# Changes to a minibinder against a Campylobacter FIST domain

A phenylalanine on one strand of the target, a FIST domain-containing protein from Campylobacter, lay beneath the second helix of the starting 82-residue minibinder, amid a largely nonpolar surface. All structures and binding effects described here were computed, not measured.

Target sequence: MFFNFKNKSSTKKEESKKVLEALYLQENELEEKLKKINIKPKLIIGFASYQLNLAIIGNKIQNSINEQCDIILSSATDLLCNLDSNSNIENSPYKQNIQGISLMLFSEDMIENLCTNKIKLFSNIKDYTERKKLIEKEVLSINVPFEAHCINTLHYLIYDGLSQSESSLLELLYKHNPYPCALVGGGSSGNMDFSGTFIFYNGEILKNQALSLHIQFKPKISF

Starting design: MRRFEFDFDDDDDDVDFVFDDDDDDDDDDEIRVRRSGDDDEDDIRRFFRRMREYMGDSPDGEVILELIYLLMNQDEFFVRFR

Structure prediction before any mutation:
């Protein structure tokens, strides 16, 4: 599905500009579909079936696009796909795509500022109180080098679904609330036997960690 | 913090709201969503209609809806508003 801003100041010169693109694809379509995108992406957030190799998928995406784009992928048990990419979310037919890839591509034209912070989750520490203190230090170290505001900044959080630290992480993020912006997040997922859950970040596979991403959007009226 | 819960296994498919009024030092809202593997297309459409009604037609709301759609690939996810 595409975000389309074409109706803003529609009496003027500009044709519709696509700033956000959603792709639902199979691994063998990845390079071809990425060549056809009409945006220059600055951020890609996505999910890939746990049956695929997340590192291979992530590296294929990274090699197909500009090096200045952040790529964040998570493993998933099932994927939903939009069968009609021209419809908005609530009116589109949906189906599951159990071996596919779902990507959301943000144009550089949409993003004012972007930063990421890795957060260790310390699942190897058995003492709950000790683990929580360690996670608290990670949360307090989150650095956003721009002025985040609730009106233009979104906090995206993806965490290792097998870490068993998500409750402590979320509690500490809420308690310390270092940046007053909306938070959207979830856990990576994988095989039902829990043999692996993975997060890909710019060529690196993360385990027992969370990735905190702050996305500040450009004002629409400043096109 | 007010906490909203959406459970696709609910027989009415309504959003379940759980308010936590205990000694909360902020007014943030939280929506937590649980999915089952047998959710059908109509359940998903109703969920997104409810979310749009809650968030309105802002440009930030459209980005959040797209991220929620992406997160629908998970068993559980959350959204917290400031």
């Amino acid at each position: 599905m595409f975000f389309n801003f074409k109706n803003k100041s529609s009496t003027k010169k500009e044709e519709s500009k696509k700033v956000l693109e959603a792709l639902y694809l199979q691994e063998n379509e990845l390079e071809e579909k990425l060549k056809k995108i009409n945006i220059k992406p600055k951020l890609i957030i996505g999910f890939a079936s746990y049956q695929l190799n997340l590192a291979i998928i992530g590296n294929k995406i990274q090699n197909s696009i500009n090096e200045q784009c952040d790529i964040i992928l998570s493993s998933a048990t099932d994927l939903l796909c939009n069968l009609d990419s021209n419809s908005n979310i609530e009116n589109s037919p949906y189906k599951q795509n159990i071996q596919g890839i779902s990507l959301m591509l943000f144009s550089e034209d949409m993003i004012e500022n972007l930063c990421t912070n890795k957060i260790k989750l310390f699942s190897n520490i058995k003492d709950y109180t000790e683990r929580k203190k360690l996670i608290e230090k990670e949360v307090l170290s989150i650095n956003v080098p721009f002025e985040a505001h609730c009106i233009n900044t979104l906090h995206y959080l993806i965490y290792d679904g097998l870490s068993q630290s998500e409750s402590s992480l979320l509690e500490l993020l809420y308690k310390h609330n270092p940046y007053p912006c909306a938070l959207v997040g979830g856990g990576s997922s994988g095989n039902m036997d829990f043999s692996g859950t993975f997060i890909f970040y710019n060529g690196e596979i993360l385990k027992n960690q969370a990735l905190s991403l702050h996305i500040q959007f450009k004002p629409k009226i400043s096109f | 913090m007010r906490r909203f819960e959406f459970d696709f296994d609910d027989d009415d498919d309504d959003v379940d709201f759980v308010f936590d009024d205990d000694d909360d030092d902020d007014d943030d809202d939280e929506i937590r969503v649980r999915r089952s593997g047998d959710d059908d297309e109509d359940d998903i459409r109703r969920f997104f209609r409810r979310m749009r009604e809650y968030m309105g037609d802002s440009p930030d709301g459209e980005v959040i809806l797209e991220l929620i759609y992406l997160l629908m690939n998970q068993d559980e996810f959350f959204v917290r508003f400031r």

That phenylalanine was target F47. Beside it, the binder's third strand paired with the target backbone at L183 and G185, while its first helix lay against the target's I89–Y94 loop. Each round applied changes to the baseline, the best design up to that point.

## The first helix and the strands

Round 1 made the change F48L in the binder's first helix, where the phenylalanine rested on target I89 and E90. The design ranked better and became the baseline. Leucine kept both contacts, and binder E76 gained a backbone hydrogen bond with target G187. The smaller side chain may have let the binder settle differently.

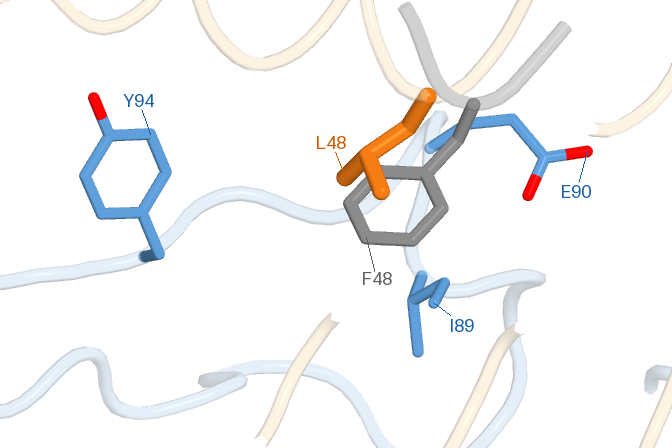
F48L near target I89, E90 and Y94, with the old side chain gray, the new one orange and target residues blue. In every panel, a dashed line is a polar contact in that particular model; some don't hold up in repeat predictions, and the text doesn't count them.

Round 2 tested F77S in the third strand, at a residue that only grazed target G185 and G186. Predicted binding was much weaker, and no reliable pose emerged. So little contact could hardly explain the loss; the ring may instead have supported the binder's own fold.

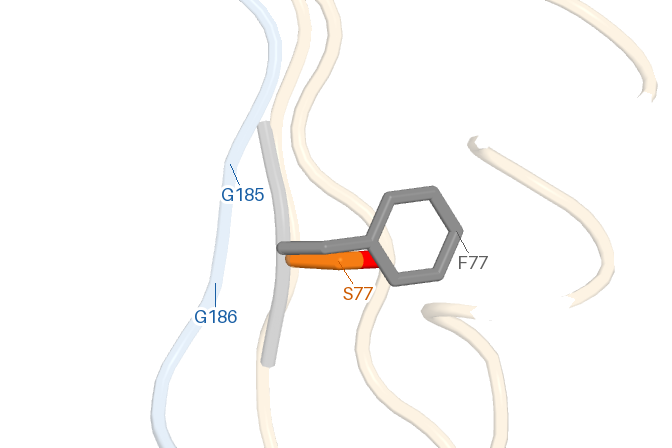
F77S with target G185 and G186.

Round 3 combined Y69W, F77D and R82N. Binder Y69, in the second helix, lay against target Y24, L80, N82 and I89 and hydrogen-bonded to the N82 backbone. F77 skimmed the two glycines, and the terminal R82 touched target P180 and C181. This design was far inferior by the score and could not be placed with confidence. Losing F77 may have sufficed, leaving the other changes unjudged.

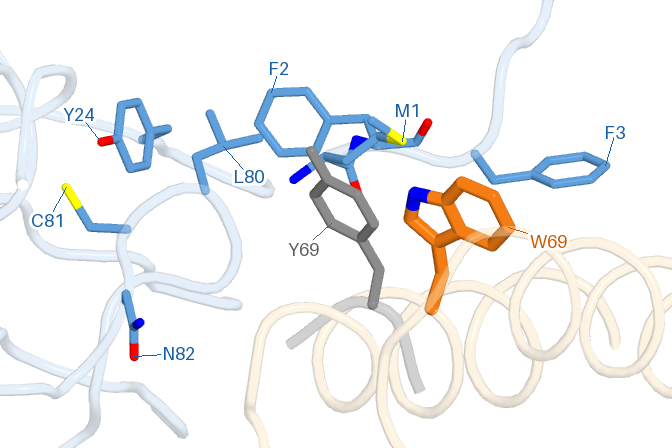
Y69W with target residues including Y24, L80, C81 and N82.

Round 4 introduced E30S, D60F and E76R. In the binder's second strand, E30 hydrogen-bonded to target Y174; in its second helix, D60 brushed target I151; and in its third strand, E76 sat near the like-charged target E166. Predicted affinity decreased. F60 reached target T153, L154, F217 and F223, and R76 formed a salt bridge with E166, but S30 lost hold of Y174. That loss, or weakened packing on target L80, may have outweighed the gains.

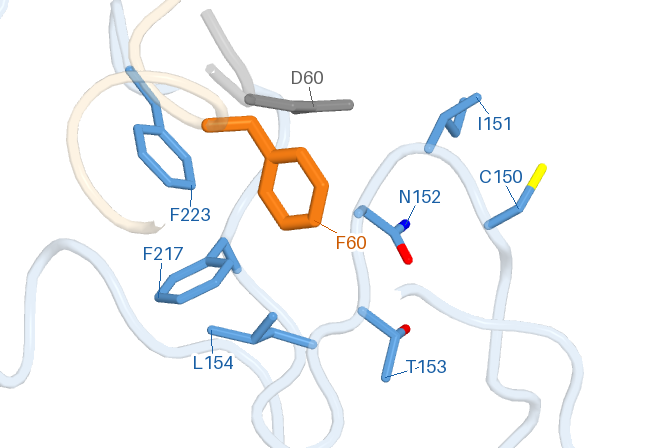
D60F among target I151, T153, L154, F217 and F223.

In round 5 the change was F78R. This third-strand phenylalanine packed against target L157, L170 and L183 and paired its backbone with G185. The variant was expected to be a much weaker binder, and its pose was uncertain. A charged side chain was probably a poor match for this leucine-lined pocket.

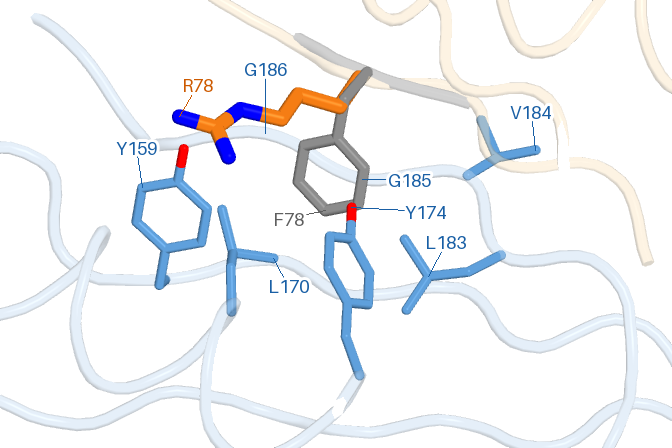
F78R near target L170, L183 and G185.

Round 6 brought together F19P, E62D and E76R. Binder F19, in a loop, and E62, in the second helix, had no steady target contact, while E76 faced target E166 and bonded to the G187 backbone. The design ranked worse. R76 again made the salt bridge, this time losing the backbone bond, and P19 and D62 stayed clear of the target. Correcting the charge had not improved either combination, although it was never tested alone.

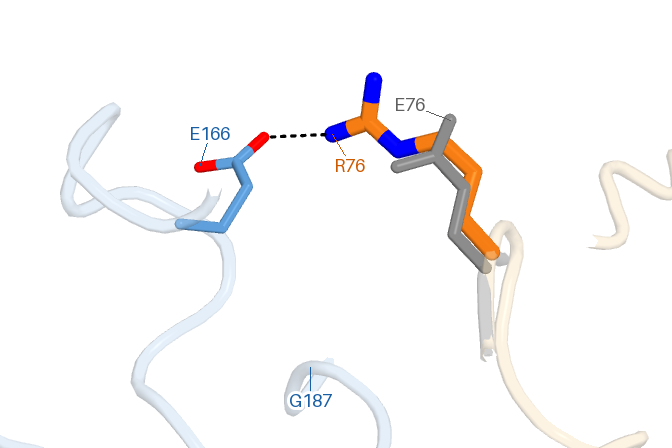
E76R with target E166 and G187.

Round 7 applied R82I to the binder's last residue, which leaned on target P180 and C181. Predicted binding was essentially unchanged, and the baseline stayed. Isoleucine touched the same residues, suggesting that the positive charge mattered little there.

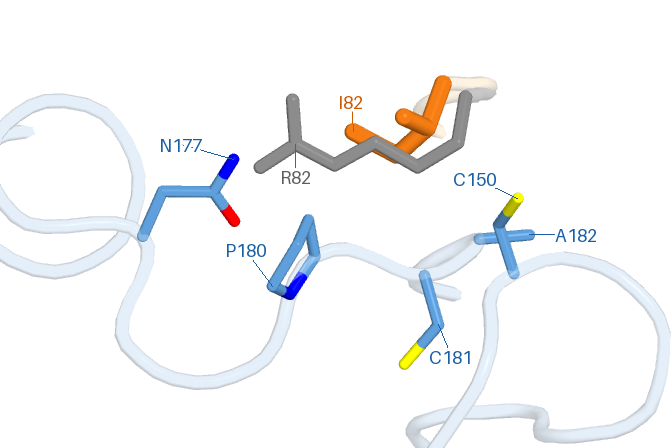
R82I beside target P180 and C181.

## The end of the second helix and the adjoining strand

Round 8 made the change N73S. At the end of the binder's second helix, the asparagine touched target F47 and L79 and hydrogen-bonded to the L80 backbone. The variant was superior by the score and was carried forward. Serine kept only the L79 contact, but binder I64 and L67 gained packing on target V184 and I45, and binder R35 formed a salt bridge with target D78. A short side chain may have allowed the helix to seat more favorably.

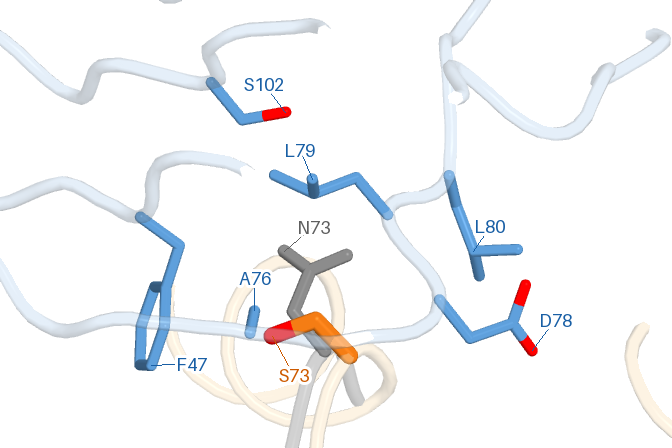
N73S near target F47, L79 and L80.

Round 9 tried E62V, S73Q and R82V. In this baseline, binder E62 touched target F3, S73 touched L79, and R82 touched P180 and C181. Predicted binding was weaker. V62 lost its contact and V82 kept those of the arginine. Q73 recovered the F47 contact and the L80 hydrogen bond, yet the new packing of binder I64 and L67 disappeared. This fitted a preference for a small residue at 73, without isolating it.

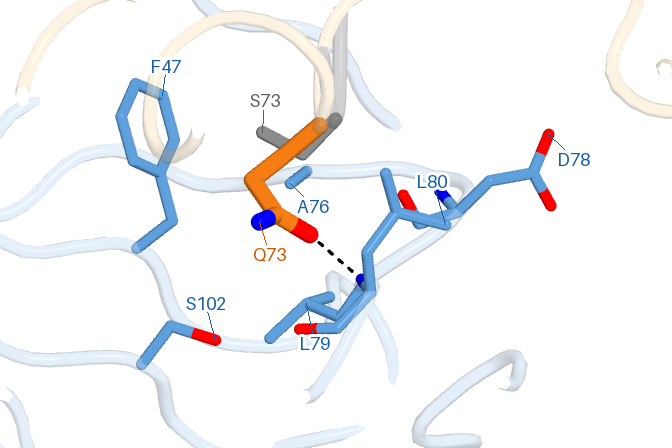
S73Q near target F47, L79 and L80.

Round 10 applied F77S to the updated baseline, where the ring again made only glancing contact with target G185 and G186. The design ranked far worse. Serine skimmed the same glycines, while binder Y69 lost its hydrogen bond to target N82 and binder M72 left target L80. These distant shifts were consistent with a structural role for F77.

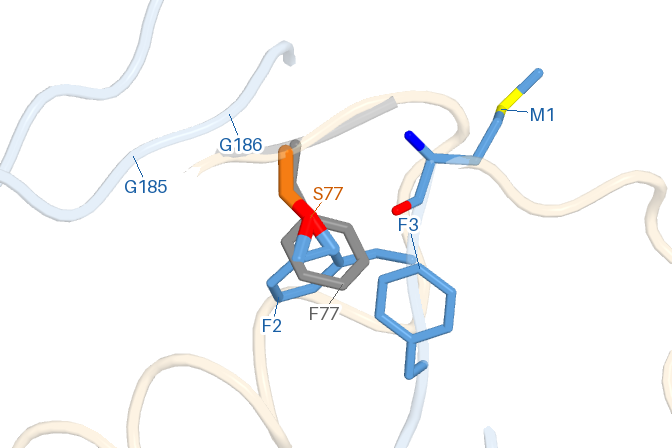
F77S with target residues including G185 and G186.

## The face of the second helix and the loops

Round 11 combined E66K, Y69F and Q74L. Binder E66 touched target M104, and Y69 sat among target Y24, L80, N82 and I89, bonded to the N82 backbone. Q74, in the loop after the helix, lay on target F47 and hydrogen-bonded to S75 and S189. Predicted affinity increased, and all three changes entered the baseline. K66 still touched M104, F69 gave up the hydrogen bond but added C81 and Y94, and L74 packed against F47, A76, G186 and G187. Nonpolar packing may have been worth more than the polar bonds it replaced, though no change could be credited individually.

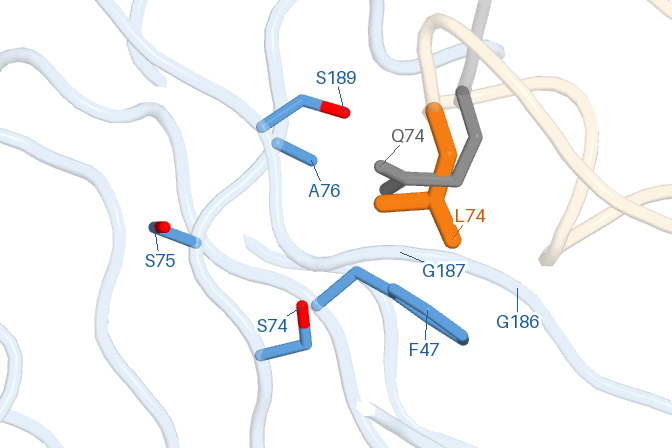
Q74L among target F47, A76, G186, G187 and S189.

Round 12 made D60L, E62N and L70R, all in the second helix. Binder D60 grazed target I151 and F223, E62 had no steady partner, and L70 rested on target F47, S102 and M104. The design was expected to be a stronger binder and replaced the baseline. L60 packed on I151, N152 and F217, N62 remained free, and R70 kept F47 and M104, presumably through its aliphatic stem. Exchanging an acid for leucine beside a nonpolar patch was a plausible source of the gain, but the effects were not separated.

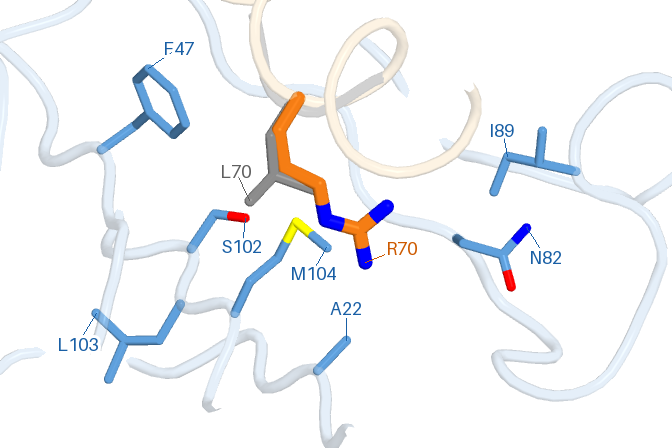
L70R near target F47, S102 and M104.

Round 13 altered binder loops with D25G, D38P and S58T. Of the original residues, only D38 reached the target, lightly touching N97. The result was inferior by the score. The replacements made no new contacts, and hydrogen bonds from binder R32 and R80 to target S167 and L170 were lost as others formed. The contacts offered no clear explanation; altered loop geometry was one possibility.

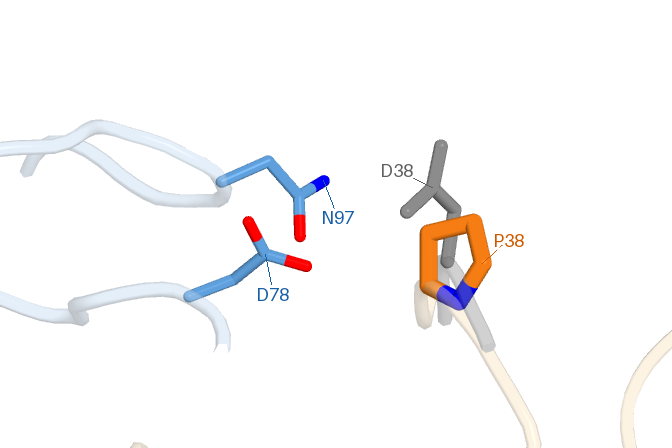
D38P with target D78 and N97.

Round 14 tested V63I in the second helix, where valine met target F106, F217 and F223. The design ranked about the same and was not adopted. Isoleucine retained F217 and F223 but lost F106, so the extra carbon apparently added nothing.

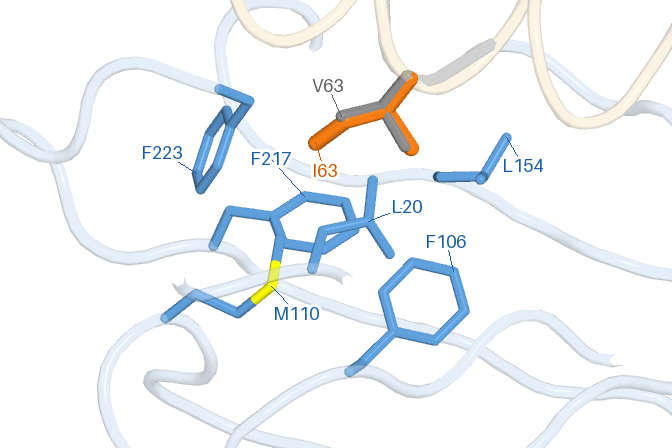
V63I near target F106, F217 and F223.

Round 15 made the change M72L at a second-helix residue lying on target L80. Predicted affinity held about level, and the baseline was retained. Leucine made the same contact, suggesting that either nonpolar side chain served.

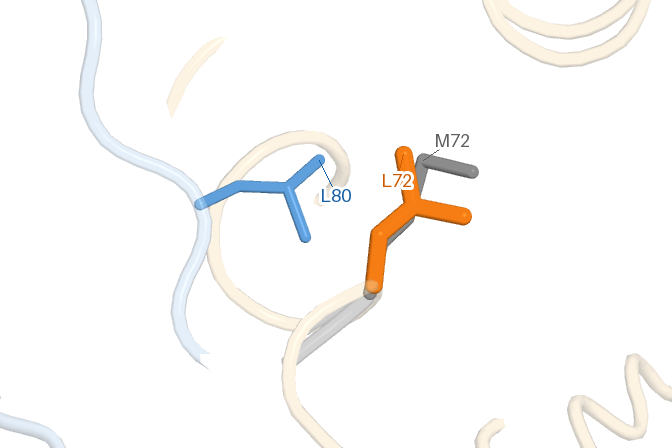
M72L beside target L80.

## The interface as a whole

The best design came from round 12 and carried F48L, D60L, E62N, E66K, Y69F, L70R, N73S and Q74L. It ranked far better than the start, and its interface was predicted with confidence.

Final design: MRRFEFDFDDDDDDVDFVFDDDDDDDDDDEIRVRRSGDDDEDDIRRFLRRMREYMGDSPLGNVILKLIFRLMSLDEFFVRFR

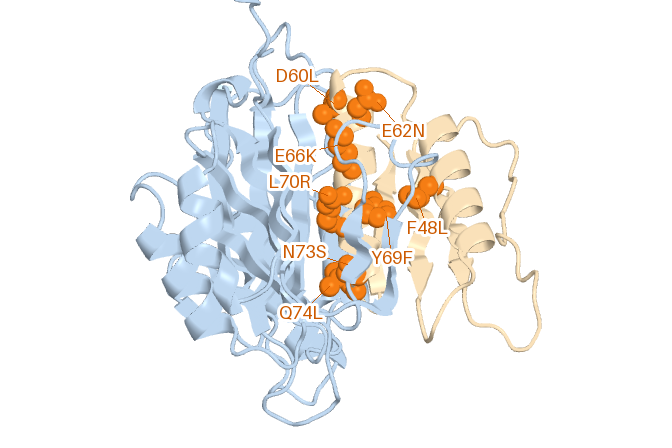
The final complex, with the target pale blue, the binder pale orange and side chains that differ from the start as orange spheres.

The predictions favored a mostly nonpolar helix face alongside a paired strand. Binder L67, L71 and L74 covered the target surface formed by F47, M104, Y156 and V184, with F69 and M72 near target L80, and L60 and V63 near target F217. Leucine at 60 and 74, phenylalanine at 69 and arginine at 70 were supported only in combination. Single changes favored leucine over phenylalanine at binder position 48 and serine over asparagine at 73.

In the strand, the predictions favored keeping binder F78 in the pocket of target L157, L170 and L183, and keeping F77 despite its scant target contact. Backbone bonds from binder residues 76, 78 and 80 secured this edge, and binder R52 paired with target E90. Positions 63, 72 and 82 tolerated the aliphatic replacements tried alone. The predictions argued most strongly against a polar residue at 77 or arginine at 78, and gave no reason to accept a design merely because it added a salt bridge or hydrogen bond.